User: The target is a phage ABA sandwich domain-containing protein from Bacillaceae.

Target sequence: MDKTEIIARRILGWKLNRWDRWYDPETKQFISVADFQPAHRLEHALMIVNRLKQTGYDYKVIENHHVCFNGICASGASLAEAITEAAYAIADNSQVADGWL

Starting nanobody, numbered sequentially along the chain: QVQLVESGGGVVQAGGSLRLSCAASGSPLSSYNNAWYRQAPGNVRRLVAAILRDDGAKNYEDSVRGRFTISRDNAENTVSLQMNSLKPEDTAIYYCNVVGNFWASRGDEESWGQGTQVTVSS

A model of the two together, with the target as the first chain:
Amino acid sequence: MDKTEIIARRILGWKLNRWDRWYDPETKQFISVADFQPAHRLEHALMIVNRLKQTGYDYKVIENHHVCFNGICASGASLAEAITEAAYAIADNSQVADGWL
Amino acid sequence: QVQLVESGGGVVQAGGSLRLSCAASGSPLSSYNNAWYRQAPGNVRRLVAAILRDDGAKNYEDSVRGRFTISRDNAENTVSLQMNSLKPEDTAIYYCNVVGNFWASRGDEESWGQGTQVTVSS
């Protein structure tokens, strides 16, 4: 399971169906697996930031490509990559079960 | 229901400056994560700058960092984008919207304004 999938399931609460589409229970929208690219699109990375802030994390950008959620920090070649890496570190240590439709 | 109107676009030479404005009605902009997006011909709409509701944190796409500044005026209920050191690559239609709601508004004209054209000539 790749980083993007782990983040979608454990941070965003999305569920995967058998046609390779994410389901977001909050908006009731389907998103193709290929369309969610948080490491490459800042708008997708900022959705992750918004969700983490709603759950109580403090978001800080220390330098252009160095971000922290509380004490969990990461860097990347871009801001979007840095956010994705930090979010992955949170999601990888999560005990949230993977959701399926 | 927030209604958003973009303005301030135009034609400018490379190295020039423009200030875009987004006026909102229906709800306070401070209740949302506000953002500017742009769409160049043949490309998808992409976020270039965001200002977050809680702490006012500003986030920029790498290609505009240091040149663009997003700001919010709560009294006027506006979000602005100051664009300095403009390059031909900045040529696009610029839109304002919220962060994280673009999936629901995809293909839905109610969620996006008409945008404002920015053209940067060499």
């Amino acid at each position: 399971m790749d980083k993007t999938e782990i983040i979608a399931r454990r941070i965003l609460g999305w569920k995967l169906n058998r046609w390779d589409r994410w389901y977001d229970p909050e908006t009731k929208q389907f998103i193709s697996v290929a369309d969610f690219q948080p490491a490459h699109r800042l708008e997708h990375a900022l959705m992750i930031v918004n969700r983490l802030k709603q759950t109580g994390y403090d978001y800080k950008v220390i330098e252009n490509h160095h971000v922290c959620f509380n004490g969990i920090c990461a860097s990347g070649a871009s801001l979007a990559e840095a956010i994705t890496e930090a979010a992955y570190a949170i999601a990888d240590n999560s005990q949230v079960a993977d959701g399926w439709l | 229901q927030v209604q958003l109107v973009e303005s301030g676009g135009g034609v400018v030479q490379a190295g020039g400056s423009l200030r875009l404005s987004c006026a909102a009605s229906g709800s306070p902009l401070s209740s949302y994560n506000n953002a500017w997006y742009r769409q160049a011909p043949g490309n998808v709409r992409r976020l270039v700058a965001a200002i977050l509701r809680d702490d006012g944190a500003k986030n920029y796409e790498d290609s505009v960092r240091g040149r663009f500044t997003i700001s919010r005026d709560n009294a006027e209920n506006t979000v602005s984008l100051q664009m300095n050191s403009l390059k031909p690559e900045d040529t696009a239609i610029y839109y304002c919207n919220v962060v994280g709601n673009f999936w629901a508004s995809r293909g839905d004209e109610e969620s996006w304004g008409q945008g404002t054209q920015v053209t940067v000539s060499s």

The structures and binding effects here are model predictions, so experiments might show something different.

The first trial mutates the nanobody's CDR3: Val99 to Phe and Ser105 to His. What happens?

Reply: Predicted affinity increases, making this the baseline. Phe99 rests against target Leu46, as valine did, and position 105 still has no lasting contact. Binder Arg46 gains a hydrogen bond to the backbone of target His40. Neither mutation can be credited alone.

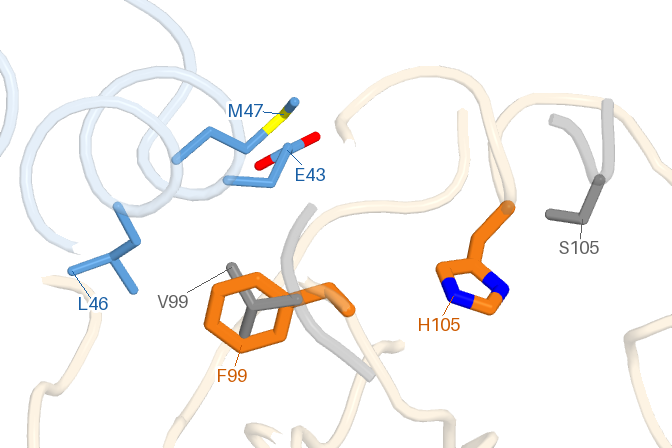
Val99 to Phe and Ser105 to His near target Glu43, Leu46 and Met47, with old side chains gray, new ones orange and target residues blue. In every panel, a dashed line is a polar contact in that particular model; a bond that most other predictions lack is treated as absent in the text.

User: What about Leu52 to Val in CDR2, with Arg106 to Val in CDR3?

Reply: Predicted binding is much weaker, and no reliable pose emerges. In the baseline, Leu52 lies against target Tyr59 and Arg106 forms a salt bridge with target Asp35. Valine's shorter reach and lack of charge could both matter.

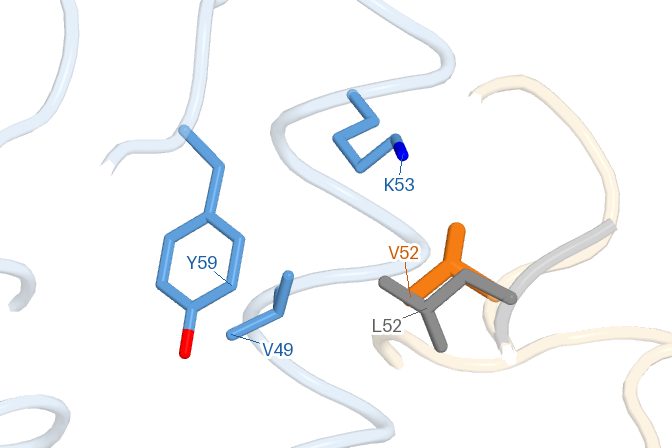
Leu52 to Val, overlaid on the baseline pose, with target Val49, Lys53 and Tyr59.

User: And Asn33 to Gln in CDR1?

Reply: The calculation strongly disfavors it. Asn33 hydrogen-bonds to target Asn50, which the longer glutamine only grazes. The pose moves, and binder Trp103 leaves target Phe36, suggesting that the extra length fits poorly.

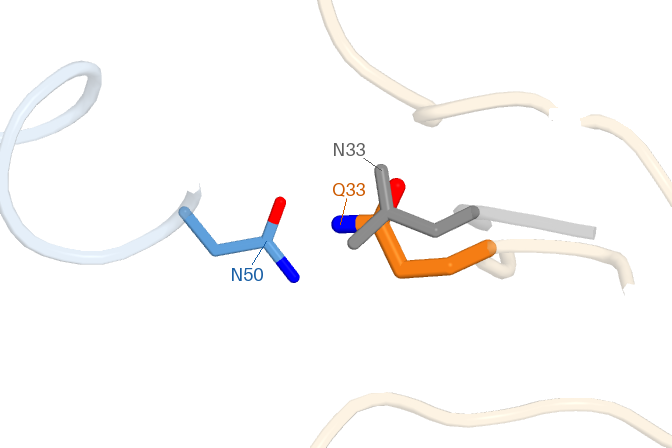
Asn33 to Gln beside target Asn50.

User: How does Leu52 to Gln fare with Phe102 to Trp in CDR3?

Reply: The pair is expected to reduce affinity sharply. Polar Gln52 gives up leucine's contact with target Tyr59 and merely skims Val49, Asn50 and Lys53. Position 102 stays marginal to target Met47, and binder Asn33 loses its hydrogen bond.

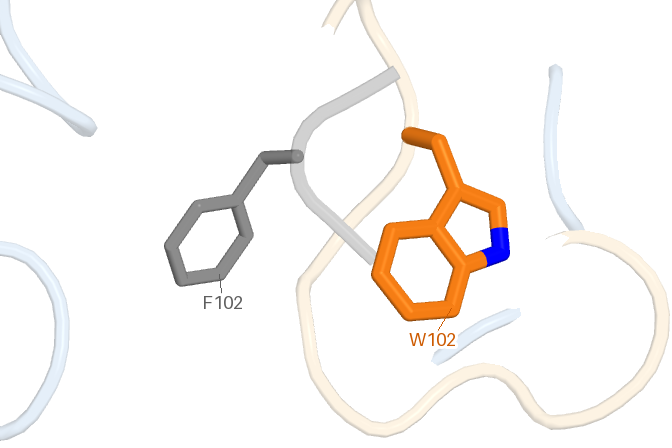
Phe102 to Trp, with the old binder overlaid on the new pose and no target residue close enough to draw.

User: Next, Phe99 to Leu and Phe102 to His?

Reply: Predicted affinity decreases. Leu99 keeps target Leu46 and adds Glu43, but His102 has no persistent partner. Binder Leu47 also loses target Leu46, while binder Arg106 gains target Gln29. Less hydrophobic coverage may be the cost.

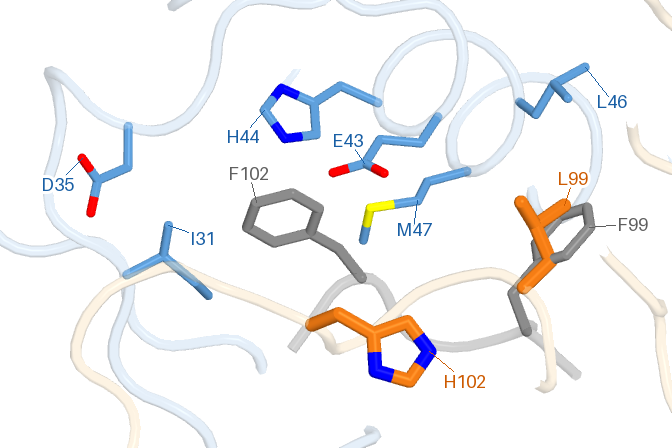
Phe99 to Leu and Phe102 to His near target Glu43, His44, Leu46 and Met47.

User: What do Gly100 to Asp and Trp103 to Ile do in CDR3?

Reply: They are predicted to be damaging. Asp100, like glycine, only brushes the target. Trp103 nestles against target Trp14, Ile31 and Phe36, whereas isoleucine trades Phe36 for Met47. A smaller side chain may fill this hydrophobic patch less well.

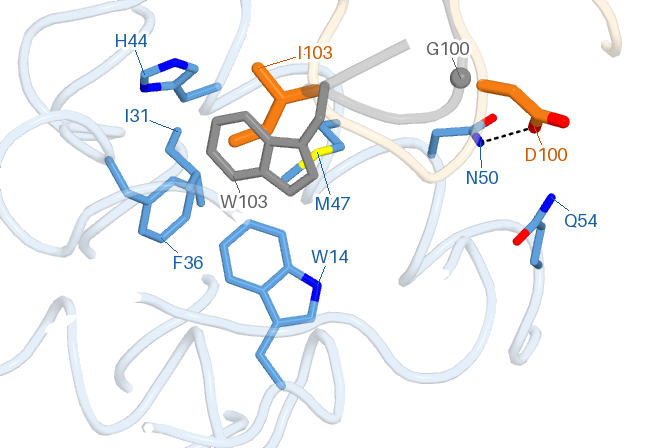
Trp103 to Ile and Gly100 to Asp, with target Trp14, Ile31, Phe36, Met47 and Asn50.

User: And Asp54 to Thr in CDR2, with Arg106 to Ala?

Reply: Predicted affinity drops steeply. Position 54 has only a glancing contact with target Lys53 either way, while alanine removes the salt bridge to target Asp35. That loss is a plausible cause, though the mutations are not separated.

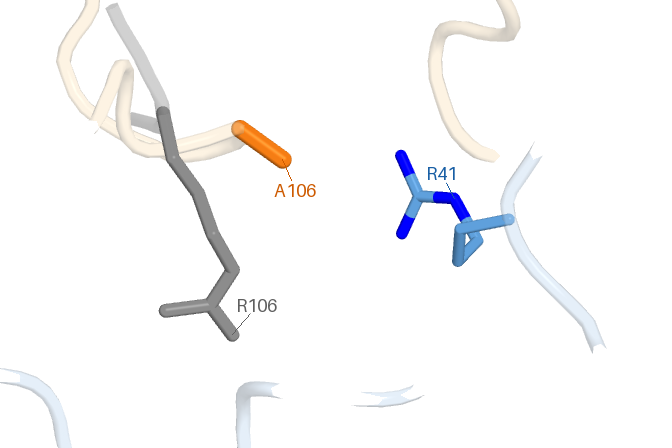
Arg106 to Ala, with the old binder overlaid on the new pose and target Arg41 shown.

User: What of Asn101 to Arg and Trp103 to Met, both in CDR3?

Reply: Predicted binding is weaker. Where asparagine made only faint contacts, Arg101 forms a salt bridge with target Glu26, but it also approaches the positive target Arg51. Met103 keeps target Ile31 while exchanging Trp14 and Phe36 for Gln29 and Phe30. Repulsion and lost aromatic contact may outweigh the new bridge.

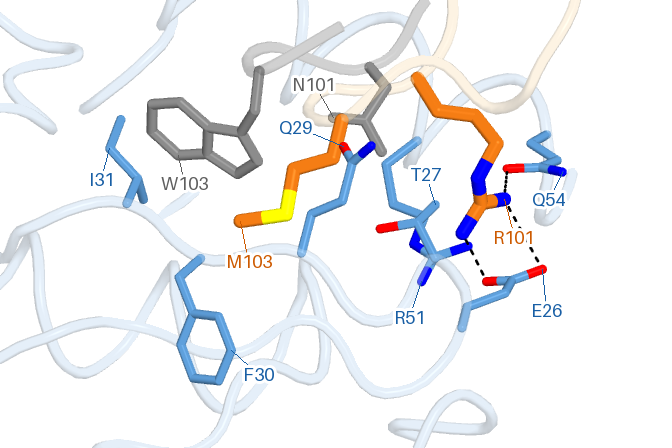
Trp103 to Met and Asn101 to Arg, with target Glu26, Gln29, Phe30, Ile31 and Arg51.

User: Is Asn59 to Asp in CDR2 tolerated?

Reply: It is predicted to be severely damaging, leaving no dependable pose. Asn59 sits among target Leu46, Tyr59 and Leu79 and hydrogen-bonds to the tyrosine. Aspartate is similar in size, so its charge probably suits these hydrophobic surroundings badly.

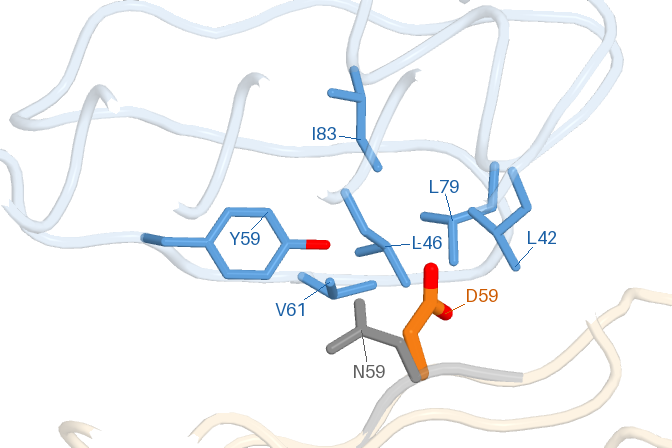
Asn59 to Asp, overlaid on the baseline pose, with target Leu42, Leu46, Tyr59 and Leu79.

User: And Asn33 to Asp?

Reply: Predicted affinity falls sharply, although the hydrogen bond to target Asn50 survives. Binder Glu61 gains target Leu42, but binder Arg46 loses its bond to target His40 and binder Trp103 loses target Phe36. Alongside the glutamine result, this suggests that both size and neutrality matter here.

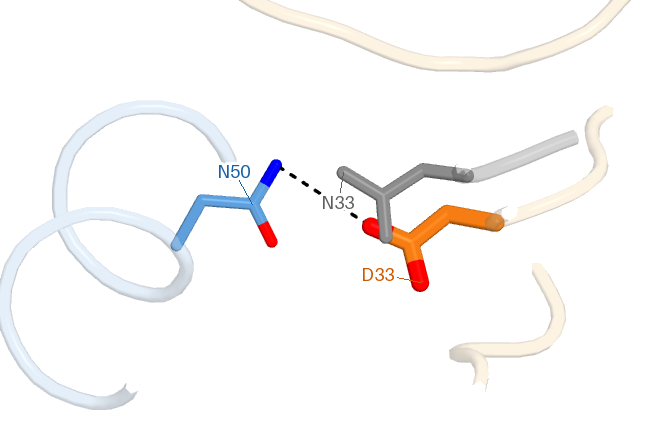
Asn33 to Asp beside target Asn50.

User: What happens with Arg53 to Leu in CDR2?

Reply: The calculation heavily disfavors it. Neither side chain holds a contact with the target, yet binder Asn33 loses its bond to target Asn50 and binder Arg46 stops resting on target Arg41. The effect seems indirect, perhaps through loop shape.

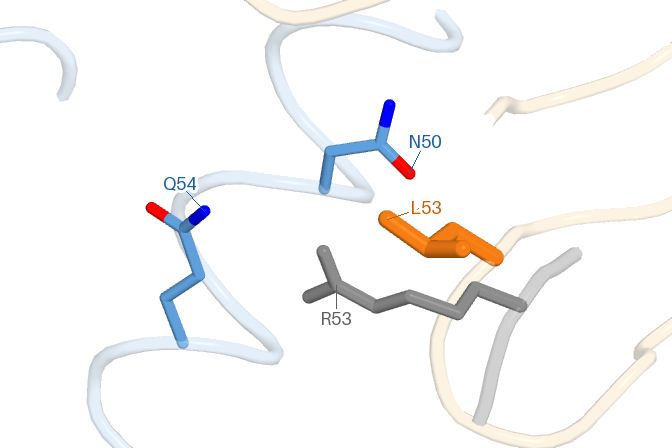
Arg53 to Leu, with target Asn50 and Gln54.

User: How about Asn101 to Phe?

Reply: It is expected to reduce affinity. The ring meets target Gln54, replacing light contacts with Asp24, Thr27 and Met47, and binder Arg46 loses its bond to target His40. A bulky group may suit this largely polar area poorly.

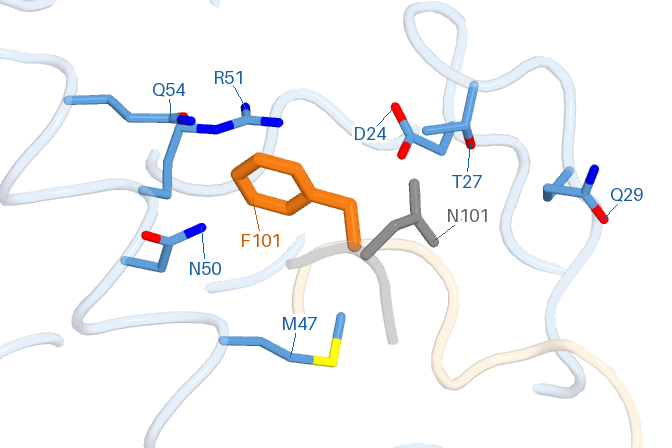
Asn101 to Phe, with target Asp24, Thr27, Met47 and Gln54.

User: And Asp55 to Leu in CDR2, with Phe102 to Tyr?

Reply: Predicted binding is far weaker, with no trustworthy pose. Leucine cannot reproduce Asp55's salt bridge to target Lys53, while Phe102 had only grazed target Met47. The missing charge is a likely factor, but tyrosine may contribute.

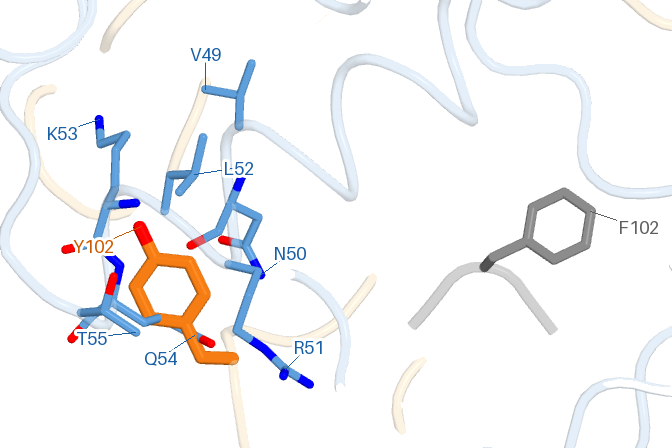
Phe102 to Tyr, overlaid on the baseline pose, with target residues Val49 through Thr55.

User: What does Ala104 to Pro do in CDR3?

Reply: It is predicted to be advantageous and becomes the baseline. Alanine brushed target Gln29, and proline has no stable contact. However, new hydrogen bonds join binder Asp62 to target Leu79's backbone, binder Gly100's backbone to target Asn50, and binder Asn101 to target Glu26. Proline's rigidity may hold the loop in a useful shape.

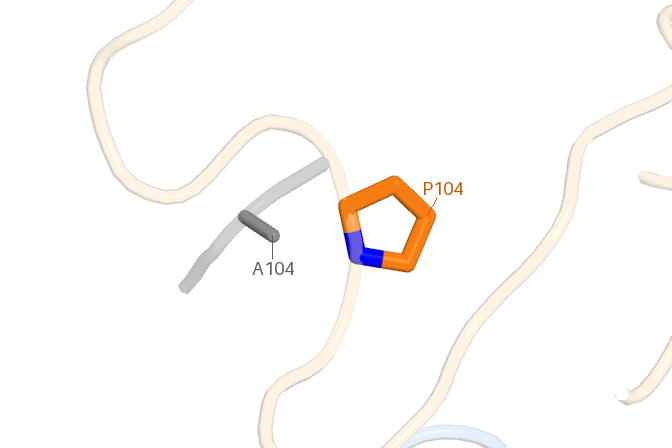
Ala104 to Pro, with the old binder overlaid on the new pose and no target residue close enough to draw.

User: Next, Ala57 to Ile in CDR2 and Phe99 to Asn?

Reply: The pair is expected to enhance affinity, and both mutations join the baseline. Ile57 reaches target Tyr59, which alanine did not. Asn99 relinquishes target Leu46, but binder Phe102 takes it up, and binder Trp103 adds contact with target Asp35 and a hydrogen bond to His44. These gains apparently outweigh the loss of binder Asn33's bond to target Asn50, Arg45's backbone bond to target Arg41 and Leu47's contact with target Leu46.

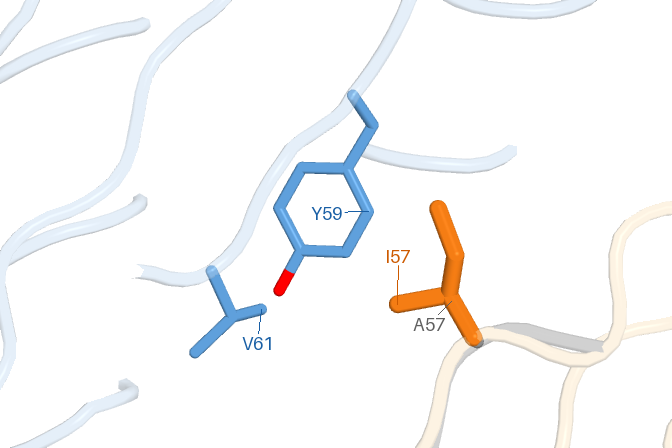
Ala57 to Ile beside target Tyr59 and Val61.

User: And Ile57 to Phe?

Reply: Predicted affinity decreases greatly. Phenylalanine keeps target Tyr59 and adds Val61, with further gains elsewhere, including binder Tyr37 against target Glu43. The contacts do not explain the drop, though the ring may be too bulky.

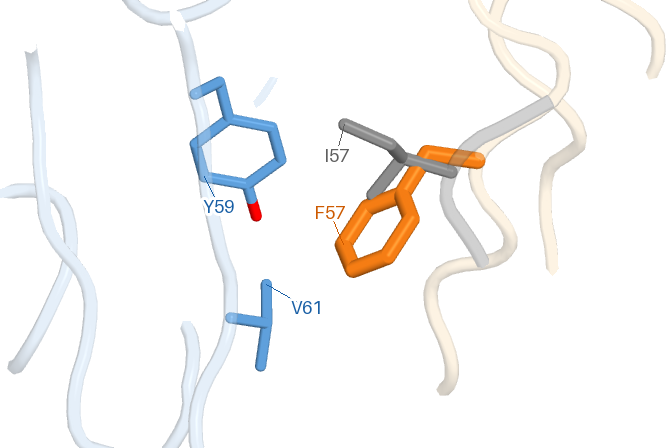
Ile57 to Phe beside target Tyr59 and Val61.

User: What about Asn59 to Ile with Trp103 to Gln?

Reply: The calculation disfavors them. Ile59 touches target Leu42, Leu46 and Tyr59 but cannot hydrogen-bond to the tyrosine. Gln103 bonds to target Asp24 and Thr27, abandoning tryptophan's broad contact around Ile31, Phe36, His44 and Met47. Some framework contacts appear, but binder Leu52 loses target Tyr59 and binder Gly100 loses target Asn50. Either mutation could be responsible.

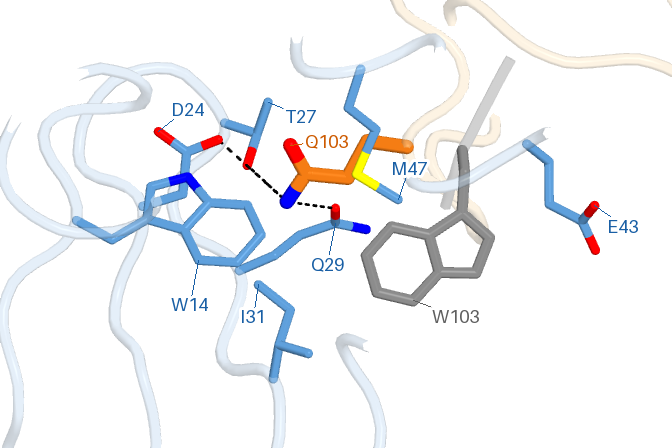
Trp103 to Gln, with target Asp24, Thr27, Ile31 and Met47.

User: And Gly100 to Lys?

Reply: It is predicted to be tolerated, with little change, so the baseline keeps glycine. The hydrogen bond to target Asn50 persists, as it uses the binder's backbone, and binder Asp62 gains contact with target His65.

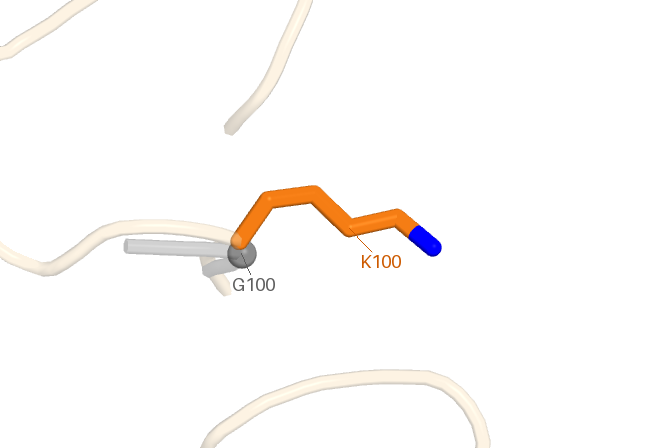
Gly100 to Lys, with no target residue close enough to draw.

User: How does Phe102 to Met fare?

Reply: Predicted affinity is essentially unchanged, and the baseline stays. Methionine covers target Leu46 as phenylalanine does, suggesting that a ring is unnecessary. Binder Glu61 gains target Leu42, while binder Gly100 loses its bond to target Asn50.

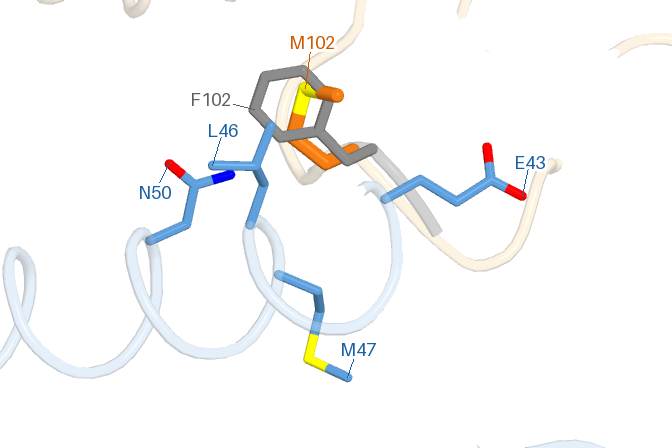
Phe102 to Met, with target Glu43, Leu46, Met47 and Asn50.

User: Which design is best overall, and what does this target want?

Reply: The best carries Ala57 to Ile, Val99 to Asn, Ala104 to Pro and Ser105 to His. Its predicted binding is far stronger than the starting design's, and its interface is modelled with confidence.

Final sequence: QVQLVESGGGVVQAGGSLRLSCAASGSPLSSYNNAWYRQAPGNVRRLVAAILRDDGIKNYEDSVRGRFTISRDNAENTVSLQMNSLKPEDTAIYYCNVNGNFWPHRGDEESWGQGTQVTVSS

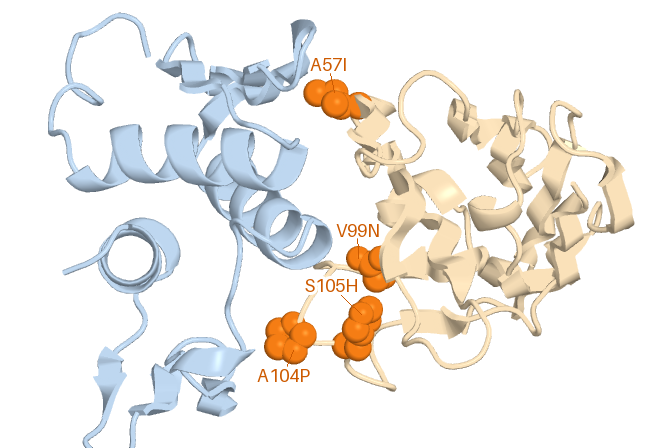
The final complex, with the target pale blue, the binder pale orange and side chains that differ from the start as orange spheres.

In CDR2, the predictions favor aliphatic Leu52 and Ile57 against target Tyr59, neutral Asn59 hydrogen-bonding to that tyrosine, and acidic Asp55 opposite target Lys53. In CDR3, they favor a large aromatic at 103 across target Ile31, Phe36, His44 and Met47, phenylalanine or methionine at 102 against target Leu46, and proline at 104. Binder Tyr37 and His105 hydrogen-bond to target Glu43, and framework Leu47 lies against target Leu42 and Glu43.

The calculations argue against aspartate at binder positions 33 and 59, glutamine at 33, leucine at 53, and phenylalanine at 57 or 101. They also favor keeping Leu52, Asp55, Trp103 and Arg106, although these were only replaced alongside other mutations, and Arg106 ends up against target Gln29 without its earlier salt bridge.